# Fitting a nanobody to a Hymenobacter winged helix protein

The site on this target, a conserved virulence factor B-like winged helix domain-containing protein from Hymenobacter, posed a mixed chemical problem. Aromatic and aliphatic side chains on its helices and strands lay beside basic residues and exposed loop backbone. A binder had to cover the greasy surface without leaving polar groups buried and unpaired.

Target sequence: MAQPAPGQRVTVYVYLDETTDRIVATAKWDRFLSEEPFPGQAGDEVKLFIAAETDLGYSAIVNGTHQGLLYYNEVFKPLRLGDTPTGYVRQVRPDGKLDISLQKLGYAEALDAAQVILDALRKANGSLPLSDKSEADDIYRRLGMSKKVFKKALGSLYKQGLVQLLPEQTRLVEGK

Starting nanobody (VHH) sequence: EVQLVESGGGLVQAGGSLRLSCVASGINISNNFMAWYRQPPGNERDWVATIFGGGTSYADSVKGRFTVSRDNAKNTLYLQMNSLEPEDTATYYCWDLDSDIWGQGTLVTVSS

Predicted complex (target, then binder):
């Protein structure tokens, strides 16, 4: 976080516990961030610096240039201020700030997840060494999605007749 | 090739001071988002201080005692550590966000 120079605006959120008496100090780095539109798009992989906690989630510096919000319900592992995880752009807001996630895909994008799985199957000549019994870390490492998202998308693909589900692998149905 | 090299660590008595340096090569660190971290023995790496442009930010545990700065002409990041306490004992690392490169670390030991 940048220390304020003379004349800089610093916003500090104060929350008082026991009917809002708790003091929570946050610092904004707005004047040091780019005022240009974010040059990327939804889905892009970005580098995060976790700069503050807010009521809704973690405020993060994205690629060193933009502010993003990582909602608490998008976090699947503990984070601390100063952590530098890899993240993904969910959307660019109208105000130019970013909604970000630690997962390549969220629950709401299960249809997009189905396409990711199909694309991966096509690149691997019709077979992936992943199943509904695969470890969450393996799924995340290979496909960038949570196990919950993977299983939902896999079920959709199976219902559509696009994949075969085998004990240790998923196969593309021939002709697809 | 990109490298960050920390130096300036050592043994110091409580209440003393040290200045750590992080010399960059293979990249120009002017105005980069950079930070210092530390890893106490047997513990996780903790954030210490960040510099970006003309601004800085500090972990609560070091505010008022540590100052991060940068000399663009020397391509070097500094951490001035004053009023050192035994709990400041750690290996200190510098990090550059753009390159996602870490230094090798420099050990600081603060004796009582």
């Amino acid at each position: 976080m940048a220390q304020p120079a003379p004349g800089q605006r610093v916003t500090v959120y104060v929350y008082l516990d026991e009917t809002t008496d708790r003091i929570v100090a946050t610092a904004k780095w707005d004047r040091f961030l780019s005022e240009e539109p974010f040059p990327g798009q939804a889905g892009d992989e970005v580098k995060l610096f976790i700069a503050a906690e807010t009521d809704l989630g973690y405020s993060a510096i994205v690629n060193g240039t933009h502010q993003g919000l990582l909602y608490y319900n998008e976090v699947f592992k503990p984070l601390r201020l100063g952590d530098t995880p890899t993240g993904y752009v969910r959307q660019v807001r109208p105000d130019g700030k970013l909604d970000i996630s630690l997962q390549k895909l969220g629950y709401a994008e299960a249809l997009d997840a189905a396409q990711v799985i199909l694309d991966a199957l096509r690149k691997a000549n019709g077979s992936l060494p992943l199943s509904d019994k695969s470890e969450a870390d393996d799924i995340y490492r290979r496909l960038g999605m949570s196990k919950k998202v993977f299983k939902k998308a896999l079920g959709s693909l199976y219902k559509q007749g696009l994949v075969q589900l085998l004990p240790e692998q998923t196969r593309l149905v021939e002709g697809k | 090739e990109v490298q960050l090299v920390e130096s300036g660590g050592g043994l110091v008595q409580a209440g003393g001071s040290l200045r750590l340096s992080c010399v960059a090569s293979g990249i120009n660190i002017s105005n980069n988002f950079m930070a210092w971290y530390r890893q106490p023995p047997g513990n996780e790496r903790d954030w210490v201080a960040t510099i970006f442009g003309g601004g800085t930010s500090y972990a609560d545990s070091v505010k008022g005692r540590f100052t991060v700065s940068r000399d663009n002409a020397k391509n070097t990041l500094y951490l001035q550590m004053n009023s050192l306490e035994p709990e400041d004992t750690a290996t200190y690392y510098c990090w550059d966000l753009d390159s996602d490169i870490w230094g090798q670390g420099t050990l600081v030991t603060v004796s009582s």

Residues are numbered sequentially along each chain, not by an antibody scheme. All structures and outcomes were computed, and none was confirmed by experiment. Each round mutated the best binder so far, called the parent sequence.

## Round 1: T56W and D98N

With T56W and D98N, predicted engagement with the target intensified greatly. In CDR2, T56 had made no lasting contact, and W56 only grazed target K28. In CDR3, N98 lost the faint contact that D98 had with target N63. The binder shifted its pose, but these sparse contacts explained little, and neither mutation could be credited alone. Both were carried forward.

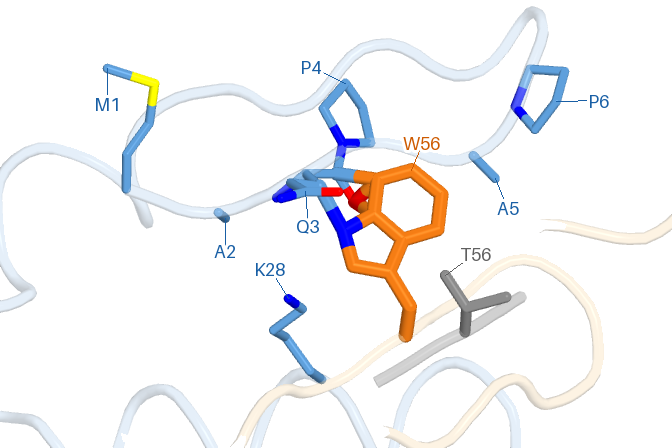
T56W near target K28 and residues M1 to P6, with the old side chain gray, the new one orange and target residues blue. Each close-up shows one of several predicted models, with close polar atoms joined by dashes; the text goes by what most predictions agree on, which may be fewer bonds.

## Round 2: F52Y and L97F

F52Y with L97F was a predicted loss for binding. In CDR2, F52 had rested against target W29 and F32, whereas Y52 met target L33 and made backbone-mediated hydrogen bonds with target Y13 and G64. In CDR3, F97 kept leucine's contacts with target K47, N63 and G64 and added L48, F49 and I61, while binder W95 lost target K47. Leaving the aromatic pair may have outweighed the additions. Neither mutation was kept.

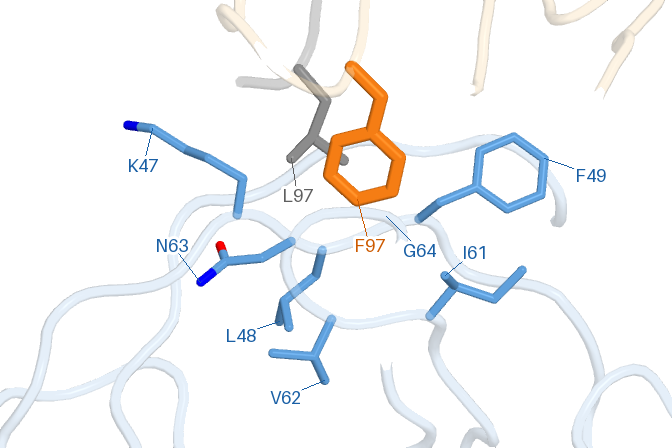
L97F among target K47, F49, I61 and N63.

## Round 3: F52L and D100N

Modelled with the target, the F52L and D100N variant seemed a weaker binder. L52 retained target F32 but lost W29, and N100 in CDR3 still touched target K47 but lacked aspartate's salt bridge. Either loss could have mattered, and the parent sequence stood.

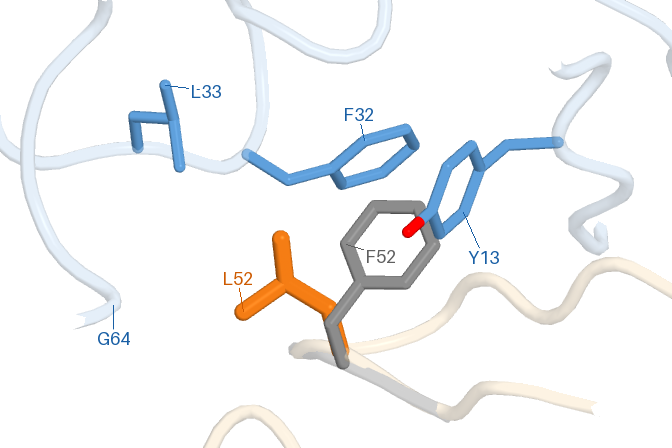
F52L near target Y13, F32 and L33, with the old binder laid onto the new pose.

## Round 4: F33Y

F33Y was predicted to bind far more loosely than the parent sequence. Binder F33, in CDR1, had nestled among target W29, F49, I61 and G64, but the variant could not be placed reliably. Tyrosine adds only a hydroxyl, which suggested that this largely nonpolar patch lacked room or a partner for it. F33 stayed.

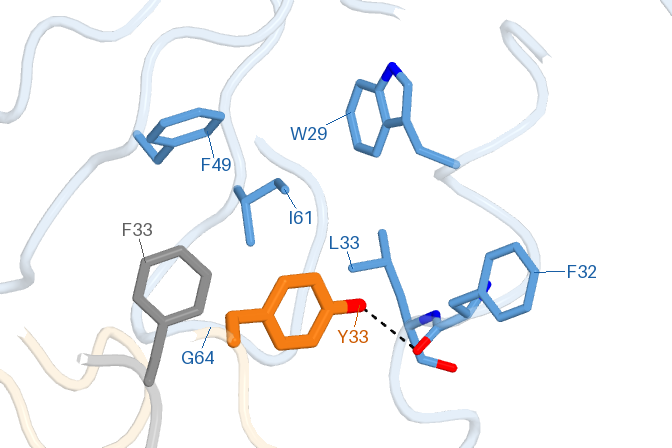
F33Y among target W29, F49, I61 and G64.

## Round 5: G55V

The predicted effect of G55V was stronger binding. Glycine in CDR2 had only brushed target F32, while valine lay against target Y13, K28, W29 and F32. Binder N98 also gained contact with target G64. A small branched side chain probably filled space beside the helix, and V55 joined the parent sequence.

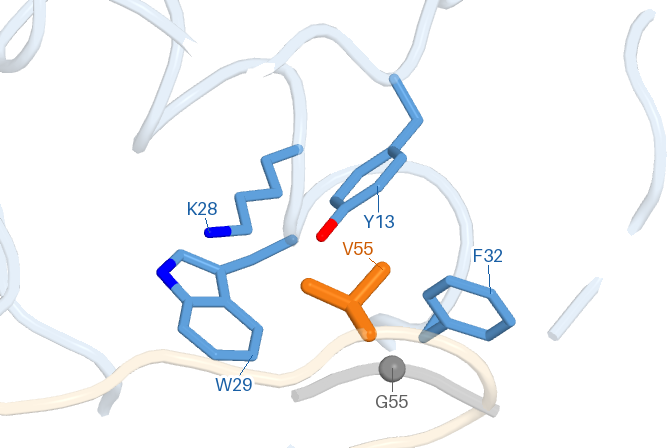
G55V beside target Y13, K28, W29 and F32.

## Round 6: F33R and D100N

The computed verdict on F33R with D100N was sharply reduced binding. In the parent sequence, F33 touched target W29, F49 and I61, and D100 paired with target K47. The variant gave no dependable pose and was dropped. Placing a charge in the nonpolar patch was a plausible cause, though not an isolated one.

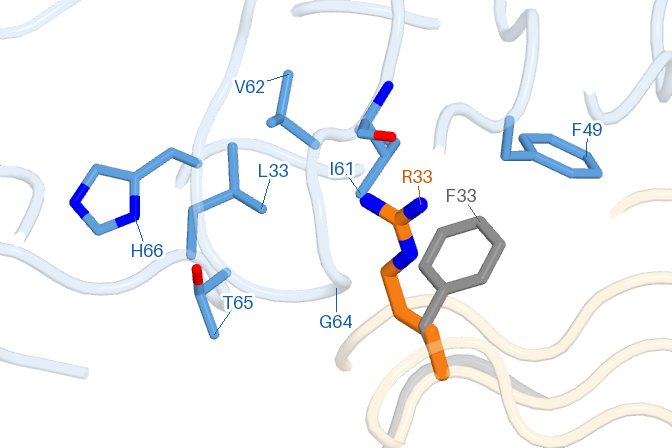
F33R near target L33, F49 and I61, with the variant laid onto the earlier pose.

## Round 7: F33W and G54F

With F33W and G54F, predicted engagement faded badly. Both added bulk, one where binder F33 met the nonpolar patch and the other where G54 in CDR2 skimmed target F32. Crowding was possible at either place, but the pose was too uncertain to tell. Both were discarded.

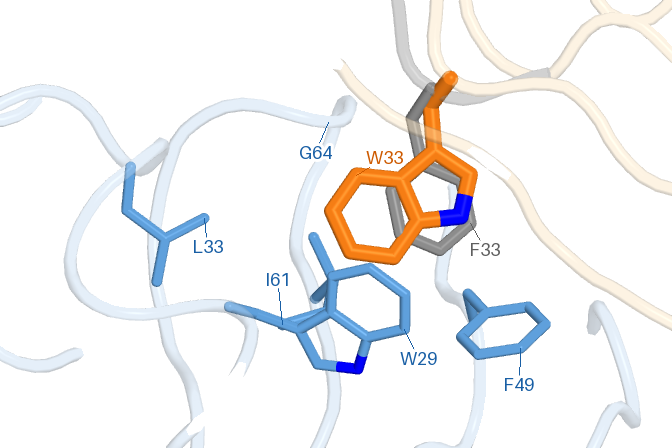
F33W among target W29, L33, F49 and I61.

## Round 8: S57V and S99N

S57V with S99N was a predicted gain for binding. In CDR2, V57 kept serine's contact with target W29 and added A25, while position 99 in CDR3 had no stable contact before or after. Binder N98 gained a hydrogen bond to the backbone of target G64.

There were costs too: binder E44 lost its salt bridge to target R80, binder V55 left target F32, and binder W56 lost a backbone hydrogen bond to target K28. Better nonpolar cover of the helix may have compensated, though valine was never tested alone. Both mutations were carried forward.

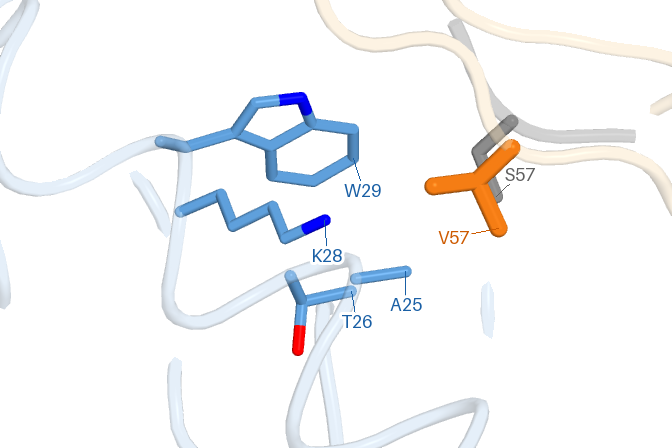
S57V beside target A25, T26, K28 and W29.

## Round 9: L97Y and N98Y

In the modelled complex, the L97Y and N98Y variant seemed a much weaker binder. Y97 hydrogen-bonded to the backbone of target K47, N63 and G64 but gave up leucine's contact with target I61. Y98 still touched target G64, without asparagine's hydrogen bond. The pose moved, and although other contacts formed, binder Y37 lost target T84 and binder W47 lost target F49. The larger rings may have unseated the framework, and neither was kept.

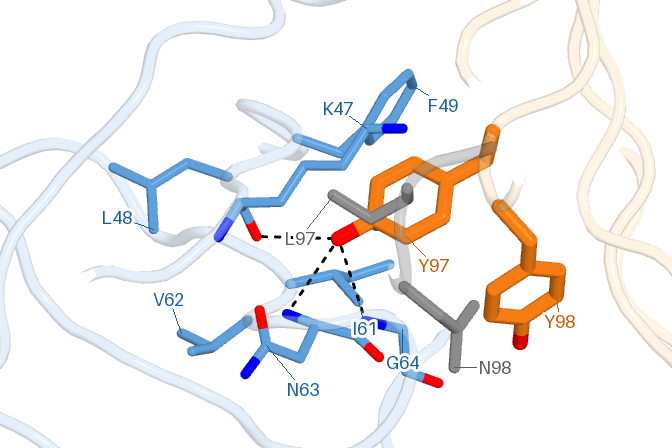
L97Y and N98Y near target K47, I61, N63 and G64.

## Round 10: F52V

F52V was expected to bind more loosely than the parent sequence. Phenylalanine had spanned target W29, F32 and L33, whereas valine scarcely reached F32. Binder N98 also lost its hydrogen bond, although contacts with target R80 and F32 returned elsewhere. Valine was probably too short, and F52 stayed.

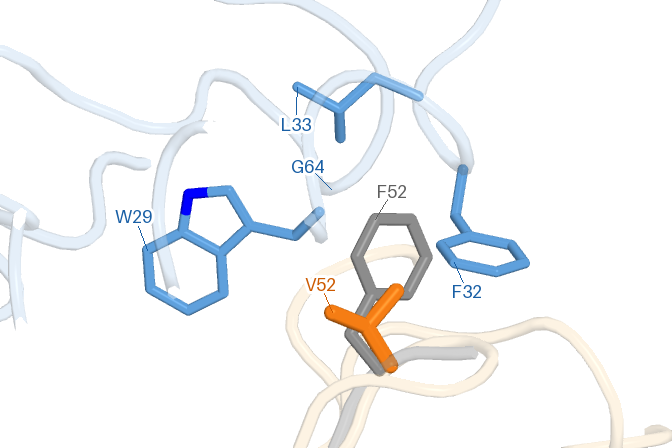
F52V near target W29, F32 and L33.

## Round 11: F33H and V55L

The predicted effect of F33H with V55L was much weaker binding. Histidine put a more polar ring where binder F33 had met the nonpolar patch. Leucine enlarged binder V55, which had lain against target K28 and W29, with a backbone hydrogen bond to the latter. No trustworthy pose emerged to separate the effects, and both were dropped.

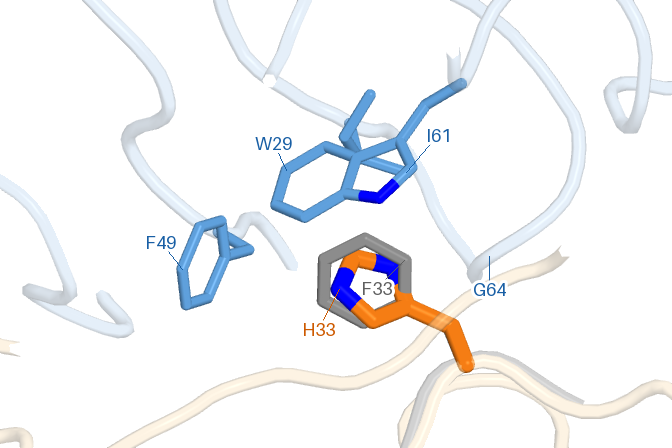
F33H near target W29, F49 and I61, with the variant laid onto the earlier pose.

## Round 12: V55G and N98D

The computed verdict on V55G with N98D was greatly reduced binding. These reversions removed the valine from target K28 and W29 and put a charge where asparagine had bonded to the backbone of target G64. Aspartate lacks asparagine's side-chain hydrogen bond donor, which may have contributed, but the variant's placement was unresolved. The parent sequence stood.

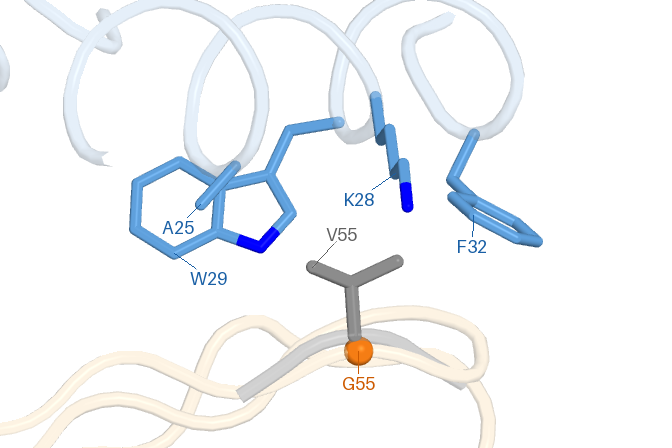
V55G near target K28, W29 and F32, with the variant laid onto the earlier pose.

## Round 13: F52Y

With F52Y alone, predicted engagement faded steeply. Tyrosine kept phenylalanine's contacts with target W29, F32 and L33 and added hydrogen bonds to the backbone of target F32 and G64, so the contacts did not explain the result. Stripping water from the hydroxyl may have cost more than those bonds repaid. F52 was retained.

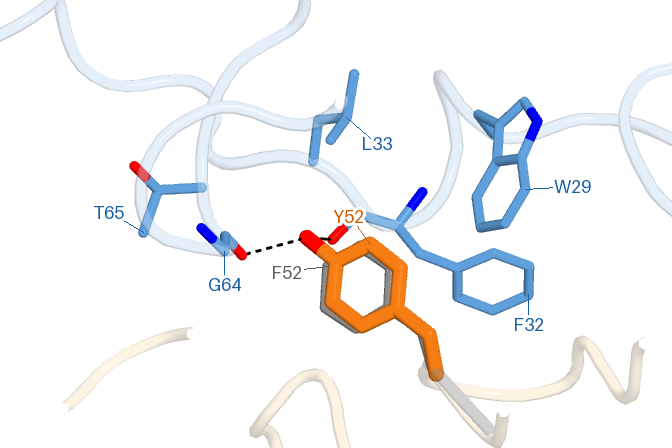
F52Y among target W29, F32, L33 and G64, with the old binder laid onto the new pose.

## Round 14: D100W

D100W was a large predicted loss for binding. Aspartate had touched only target K47, by now without a salt bridge. Tryptophan spread over target E45, V46, K47 and N63 and hydrogen-bonded to N63. The broader contact offered no explanation, though a small acid may simply have suited the neighboring lysine better. D100 stayed.

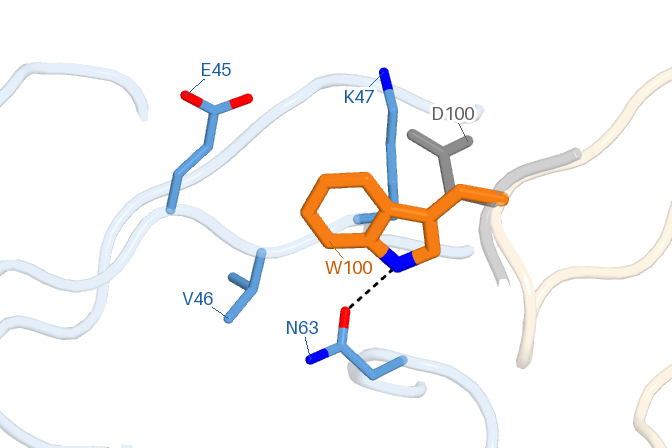
D100W beside target E45, V46, K47 and N63.

## Round 15: F33D and L97F

As modelled, the F33D and L97F variant seemed a far weaker binder. Aspartate replaced the ring facing the nonpolar patch, and phenylalanine enlarged a side chain that had fitted against target K47, I61, N63 and G64. Burying a carboxylate is costly, but without a credible pose that remained an inference. Neither mutation was kept.

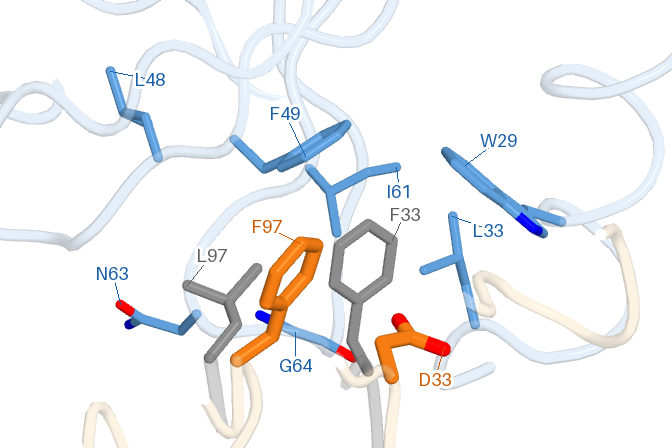
L97F and F33D near target W29, F49, I61 and N63, with the variant laid onto the earlier pose.

## Round 16: I29L

I29L was predicted to bind about on par with the parent sequence. Neither isomer at this CDR1 position held a contact with the target, which probably explained the tolerance, although binder W47 lost target L81. I29 was retained.

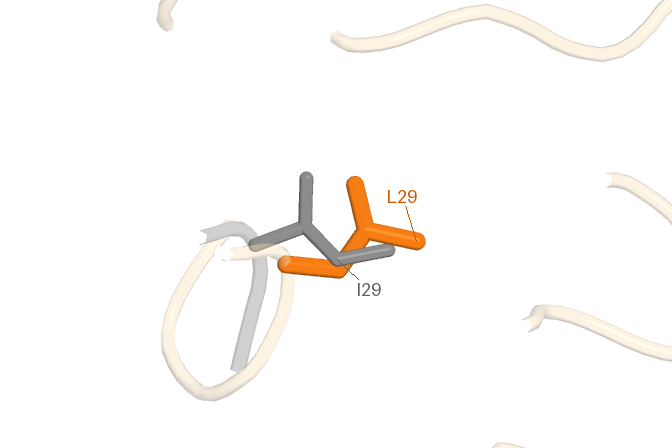
I29L, with no target residue close enough to draw.

## Round 17: F33W and N98D

The predicted effect of F33W with N98D was far weaker binding. The pair enlarged the ring facing target W29, F49 and I61 and replaced the amide bonded to target G64. The variant had no reliable pose, so either could have been responsible. The parent sequence stood.

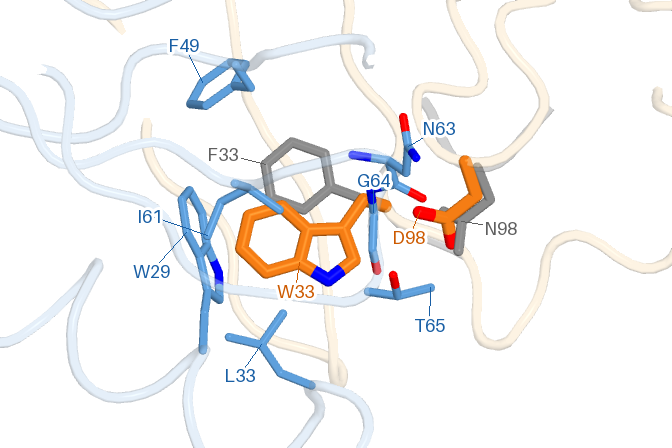
F33W and N98D near target W29, F49, I61 and G64, with the variant laid onto the earlier pose.

## What the predictions favor

The best design came from round 8 and carried G55V, T56W, S57V, D98N and S99N. It had a confidently modelled interface and was predicted to bind far better than the start.

Final sequence: EVQLVESGGGLVQAGGSLRLSCVASGINISNNFMAWYRQPPGNERDWVATIFGGVWVYADSVKGRFTVSRDNAKNTLYLQMNSLEPEDTATYYCWDLNNDIWGQGTLVTVSS

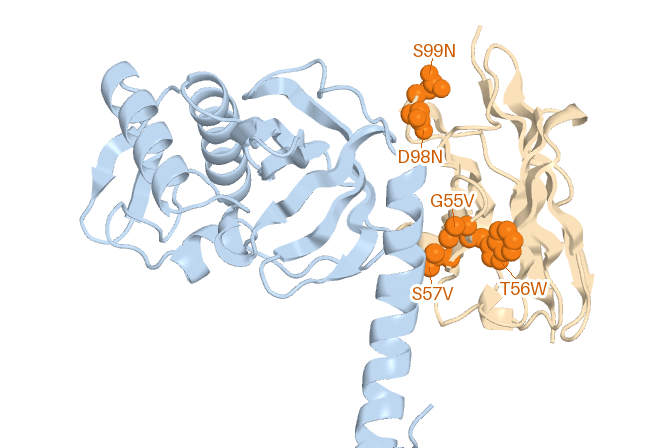
The whole final complex, with the target pale blue, the binder pale orange and side chains that differ from the start as orange spheres.

The predictions favor a closely fitted nonpolar center, with binder F33 against target W29, F49 and I61, and binder F52 against target W29, F32 and L33. Along the target helix they favor valine at binder position 55 and, less certainly, at 57. In CDR3 they favor L97 near target I61, the N98 amide at the backbone of target G64, and D100 beside target K47, although positions 97 and 98 were only changed alongside other mutations.

Untested binder residues completed the modelled interface. Y37, W47 and W95 together covered target F49, L81, G82 and T84, while binder D46 and D60 formed salt bridges with target R80 and R22, respectively.

The predictions disfavor a hydroxyl on either central phenylalanine, a shorter side chain at binder position 52, and tryptophan at 100. Every variant that replaced binder F33 fared far worse, and every one that added an aromatic ring to CDR3 fared worse, even when it gained contacts or hydrogen bonds.